Student: The target is a bacterial DUF5615 domain-containing protein: MTCREIKLLTDENVARSVVLWLREQGLDVLDVKEMGWFGASDHAILERAYQEGRFVLTHDADFGALAIHQQQPFYGILYLRLKSLRPEHVIRVCERLLQRDMAWEPRSIWVIDETRVRVRRMK

The starting nanobody, numbered sequentially along its chain, is: QVQLQESGGGLVQAGGSLRLSCAASGNISSGYRMGWYRQAPGKEREFVASINVFGRTKYADSVKGRFTISRDNAKNTVYLQMNSLKPEDTAVYYCAVLALDLDTGTYVADYWGQGTQVTVSS

Structure prediction before any mutation:
Amino acid sequence: MTCREIKLLTDENVARSVVLWLREQGLDVLDVKEMGWFGASDHAILERAYQEGRFVLTHDADFGALAIHQQQPFYGILYLRLKSLRPEHVIRVCERLLQRDMAWEPRSIWVIDETRVRVRRMK
Amino acid sequence: QVQLQESGGGLVQAGGSLRLSCAASGNISSGYRMGWYRQAPGKEREFVASINVFGRTKYADSVKGRFTISRDNAKNTVYLQMNSLKPEDTAVYYCAVLALDLDTGTYVADYWGQGTQVTVSS
């Protein structure tokens, strides 16, 4: 799967300017704020992303706990564990991520900070 | 790199209240939770409450409804409001910074404070 084929669902805490930047890179991005899903649970967000074949892009580690500990079905998780949530900082991290030549597979959890990318693949 | 300083412990009568504070120094990533554990003499340290940067909380069953965790992001400080205290709440209370363990999918403490004593007299 190429970078342009990856579909995203962004949770409420991902800034709108980050969402717009991702779309400018050619990514298919569904945003919970634009869906009117105010107050939606993490479970509901992860379930919707699973149904649509989307990676959840999030700053919230709780999605990882749902997937791993509670074994909720999911398509993929991009967990941005950053020291700053300022949009320009988040965009810089995302830009570096999009330049990686990695196989994007279903059932994977990607943990990204300012210096590292770690991947856990689920069966 | 992260230092945690608890305050607000002390002696209180049963049915009383205390408010603990934990101030963090250093940069804490957005994905971390901050929270409280406690340890009574001769017992293992047990989870009390945690909160993430977005205000989502978790509580141990033994304190739910009596304790409230909150966060002041401007001060990089978390608080534990403890109401309706019981003698069994007597313990050293530790502030902690919790990270998701990718192997288990559970939160584990990466950093600990030195602890503050809470004593509830009958």

Tutor: Every structure and effect here comes from a computed prediction, with nothing measured in a lab.

Student: Is the nanobody's T106L variant a stronger binder than the starting design?

Tutor: No, it is predicted to be about equivalent. In the binder's CDR3, T106 rests against the target's H69, and leucine does the same. That contact apparently neither needs the hydroxyl nor profits from a larger nonpolar group. The starting design remains the incumbent, the best so far.

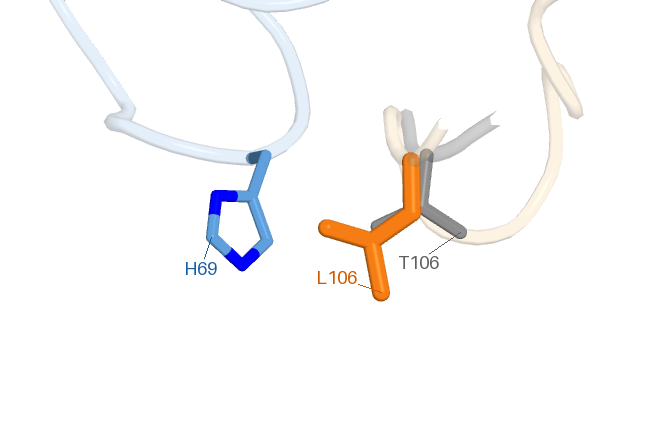
T106L beside target H69, with the old side chain gray, the new one orange and the target blue. These views use one predicted model apiece and draw its polar contacts as dashes; a bond that most other predictions lack is treated as absent in the text.

Student: What would you anticipate from G105N in the binder?

Tutor: A large decline in predicted binding. G105 in CDR3 only grazes the target's helical residues A65, I68 and H69, and with asparagine the binder cannot be placed reliably. The loop may need glycine's small size or backbone freedom here, so G105 stays.

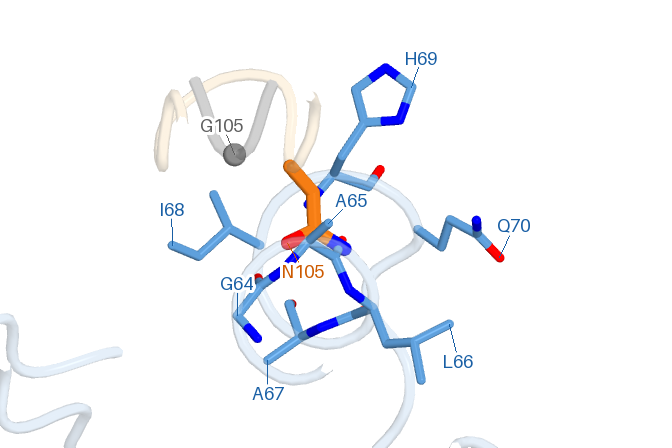
G105N laid onto the earlier design's pose, near target residues G64 through Q70.

Student: Do S30N and T104D together strengthen or weaken the complex?

Tutor: They weaken the modelled complex greatly, leaving no dependable pose. In the incumbent, S30 of CDR1 hydrogen bonds to the backbone of target L82 through both its side chain and its backbone, and lies against L85. T104 in CDR3 just brushes target I68 and H69. Asparagine might fit the serine's site poorly, or aspartate might be unwelcome by the helix, but the pair cannot separate these effects. Neither is kept.

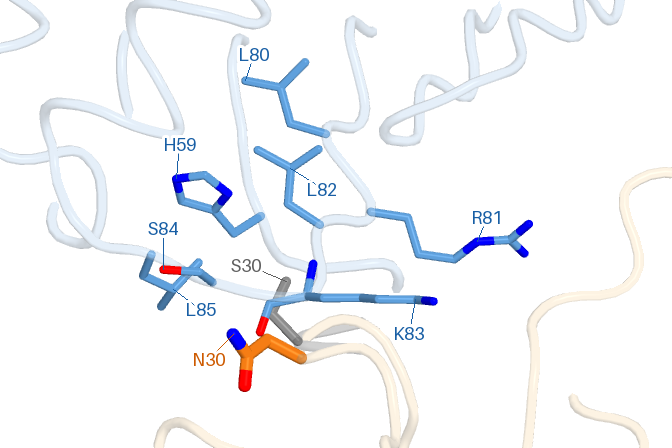
S30N with target H59 and L80 through L85.

Student: Is the variant with S29L and L100F a stronger binder than the incumbent?

Tutor: No, it is predicted to be far weaker. The binder's S29, in CDR1, touches target R81, while L100, in CDR3, nestles against target A61, G64 and A65. The variant has no trustworthy placement. A rigid ring could crowd that helical surface, though either substitution may be responsible, and both are dropped.

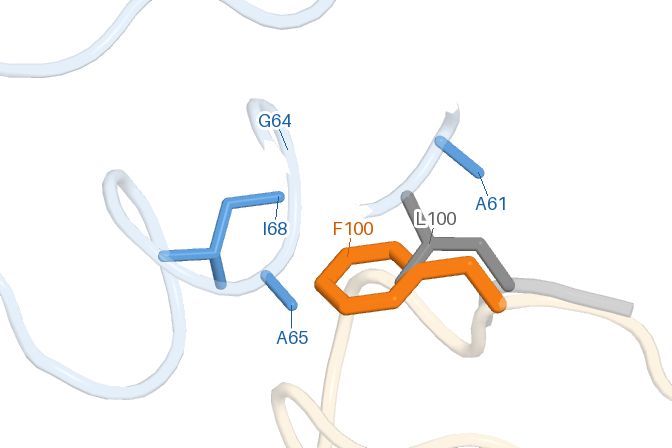
L100F laid onto the earlier design's pose, with target A61, G64, A65 and I68.

Student: If you tried T106D, what would you expect?

Tutor: A steep decline in computed binding. Threonine contacts target H69, whereas the aspartate variant gives no reliable arrangement to inspect. Since leucine is tolerated, the trouble is probably the negative charge or the cost of stripping water from it. T106 stays.

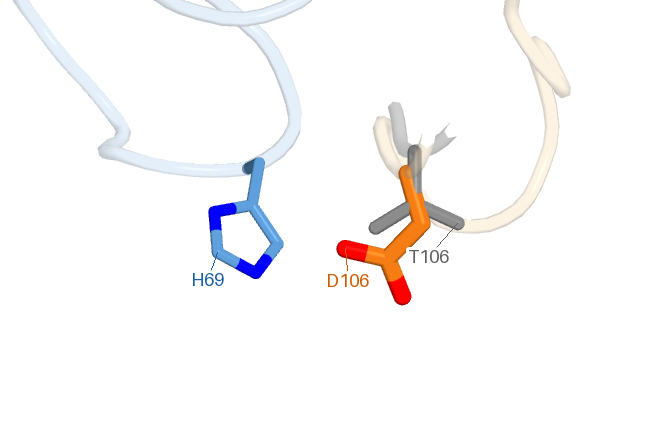
T106D next to target H69.

Student: Does Y32D strengthen or weaken the complex?

Tutor: It strengthens the predicted complex greatly. Y32 in CDR1 leans on target R81, and aspartate turns that contact into a salt bridge. Its neighbors gain hydrogen bonds too: binder S29 to target K83, and binder S30 to target Y79 and the backbone of L80. A short, acidic side chain seems to complement the arginine while letting the loop settle. This variant becomes the incumbent.

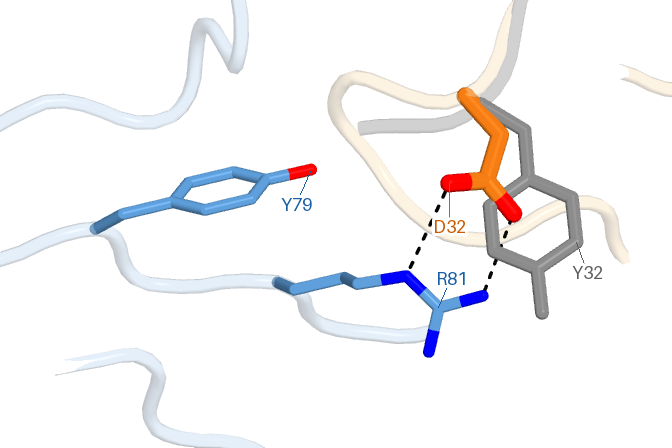
Y32D with target Y79 and R81.

Student: Is the S30G variant a stronger binder than this incumbent?

Tutor: No, it is expected to be much weaker, and its placement is uncertain. Glycine removes the hydroxyl that bonds to the backbone of target L80 and L82, and leaves less to meet L85. It may also loosen the loop. This single substitution suggests that the serine itself matters, and S30 is retained.

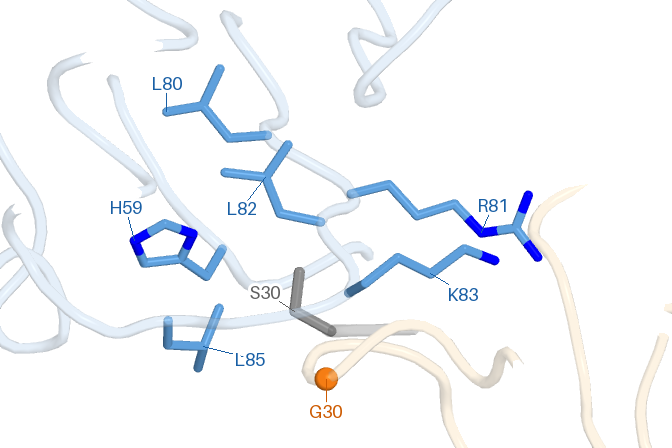
S30G among target H59, L80, R81, L82, K83 and L85.

Student: What outcome would you anticipate for R33N?

Tutor: A sharp drop in predicted binding. R33 in CDR1 forms a salt bridge with target D62. With the shorter, neutral asparagine, the binder adopts a different pose in which this residue merely skims target V119. The charge pair may help orient the binder, and R33 stays.

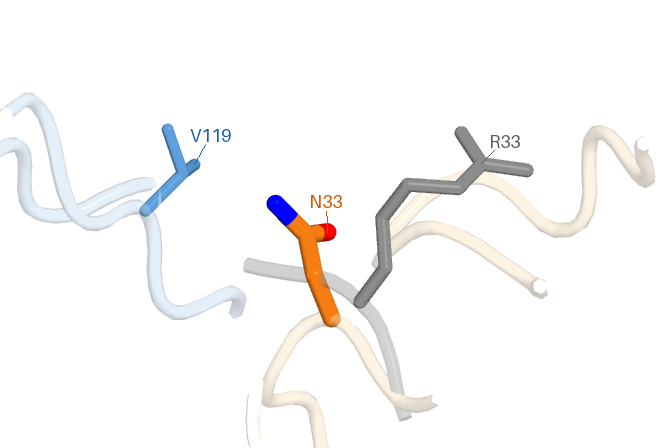
R33N near target V119, with the old binder laid onto the new pose.

Student: Does R33G strengthen or weaken the complex?

Tutor: It weakens the modelled complex severely. The bridge to target D62 disappears, glycine finds no lasting contact, and the pose again changes. Both replacements remove charge and reach, which supports the idea that arginine steers this design into place. The incumbent stands.

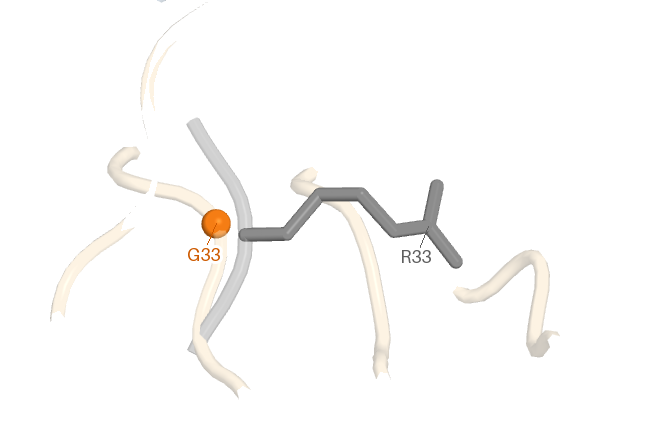
R33G with the old binder laid onto the new pose and no target residue close enough to draw.

Student: Is the D32Q variant a stronger binder than the incumbent?

Tutor: No, far weaker by prediction. Glutamine gives up the salt bridge and hardly meets target Y79 and R81. Hydrogen bonds also vanish from binder S29, S30 and G31 to target K83, Y79 and H59, respectively. Tyrosine and glutamine can both hydrogen bond, so aspartate's advantage probably lies in its charge, perhaps helped by its shortness. D32 is kept.

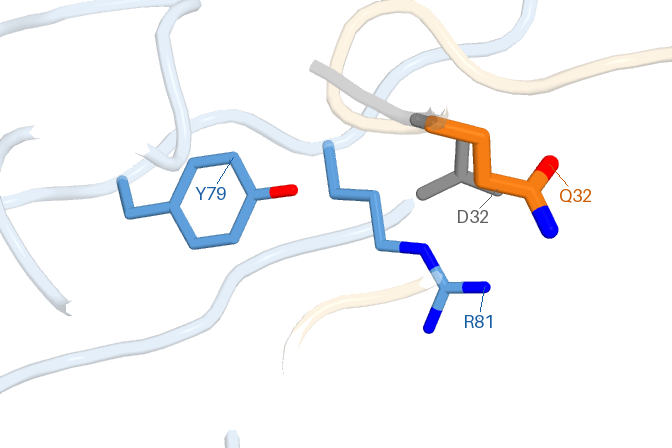
D32Q with target Y79 and R81.

Student: What would you expect from S29F together with V108K?

Tutor: An improvement in predicted binding. Binder S29 touches target R81 and hydrogen bonds to K83. Phenylalanine trades that bond for broader packing across target R81, L82, K83 and D113, and a flat ring suits the long carbon stems of arginine and lysine. Position 108, in CDR3, has no persistent target contact as valine or lysine. The contacts point toward F29, but neither substitution is tested alone. Both enter the new incumbent.

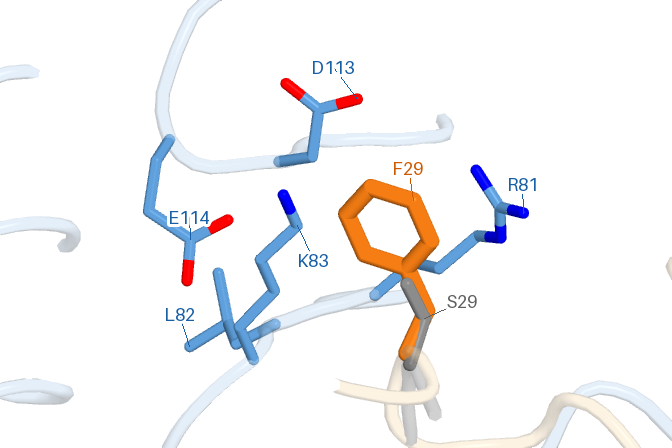
S29F with target R81, L82, K83, D113 and E114.

Student: Does N52W strengthen or weaken the complex?

Tutor: It weakens the computed complex greatly. N52 in CDR2 makes only glancing contact with target D60, and with tryptophan no convincing pose emerges. Light contact need not mean spare room, and the large ring may simply not fit. N52 remains.

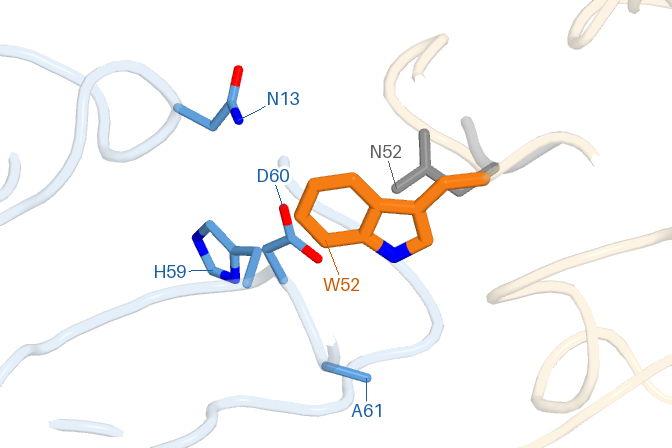
N52W laid onto the earlier design's pose, with target N13, H59, D60 and A61.

Student: Is the R56K variant a stronger binder than the incumbent?

Tutor: Yes, it is predicted to be stronger. In CDR2, R56 forms salt bridges with target E12, D42 and D60. Lysine keeps D42 and D60 and exchanges E12 for D62. The charge is unchanged, so its compact tip may fit this acidic cluster better. K56 is carried forward.

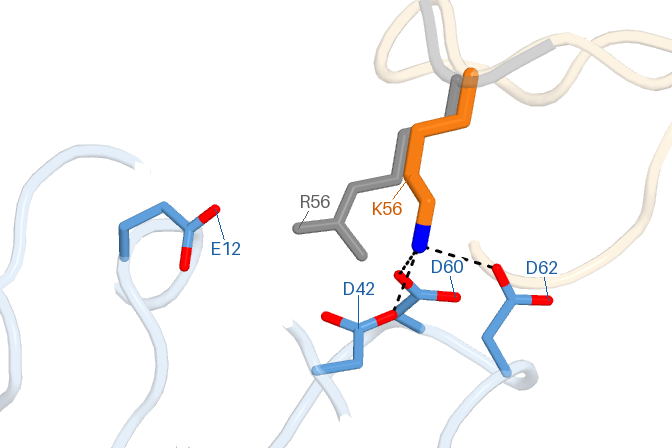
R56K among target E12, D42, D60 and D62.

Student: If you tried L100V, what would you anticipate?

Tutor: A large decline in modelled binding. Leucine spans target A61, G64 and A65, while the shorter valine reaches only A61. Binder L102 picks up contact with target I68, but binder Y107 loses its hydrogen bond to the backbone of target D62. Leucine's reach seems necessary to cover these small helical residues, so it stays.

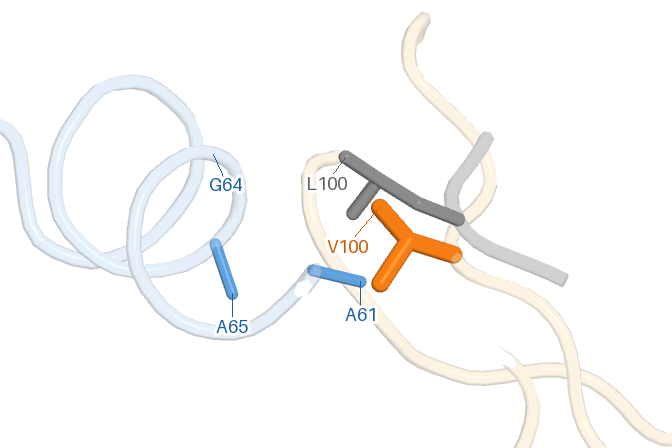
L100V against target A61, G64 and A65.

Student: Does T104S strengthen or weaken the complex?

Tutor: It does neither to any clear degree in the prediction. Threonine and serine both sit at the fringe of target I68 and H69, so the methyl group appears to contribute little. The incumbent keeps T104.

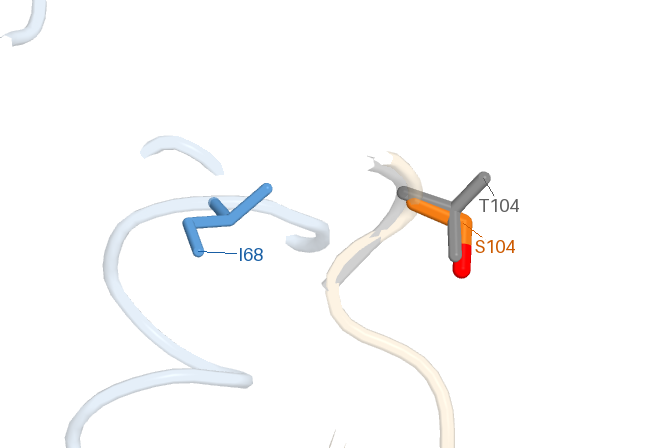
T104S beside target I68.

Student: Which design comes out best overall?

Tutor: The one carrying S29F, Y32D, R56K and V108K, which has a confidently modelled interface and is predicted to bind far better than the start: QVQLQESGGGLVQAGGSLRLSCAASGNIFSGDRMGWYRQAPGKEREFVASINVFGKTKYADSVKGRFTISRDNAKNTVYLQMNSLKPEDTAVYYCAVLALDLDTGTYKADYWGQGTQVTVSS

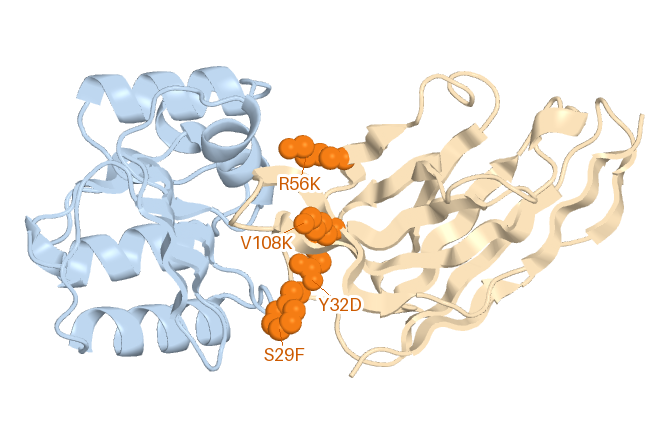
The whole final complex, with the target pale blue, the binder pale orange and the side chains that differ from the start as orange spheres.

Student: What does this target want from a binder?

Tutor: The predictions favor charges matched to each patch: aspartate at binder position 32 for target R81, and lysine at 56 for target D42, D60 and D62. They also favor keeping the binder's R33, although in the final design its bridge to target D62 is no longer evident, and binder K56 and K58 pair with that residue.

In CDR1, they favor serine at 30 to bond with the target's backbone, and probably phenylalanine at 29 for packing, whose benefit is seen only alongside K108. In CDR3, they favor leucine at 100 against the target helix. Binder F54, L102, D103 and Y107 also carry the interface, but no variant tests alternatives there.

Serine at 104 and leucine at 106 appear tolerated. The predictions argue against glycine at 30, neutral residues at 32 or 33, great bulk at 52, a shorter side chain at 100, asparagine in place of G105, and an acid at 106.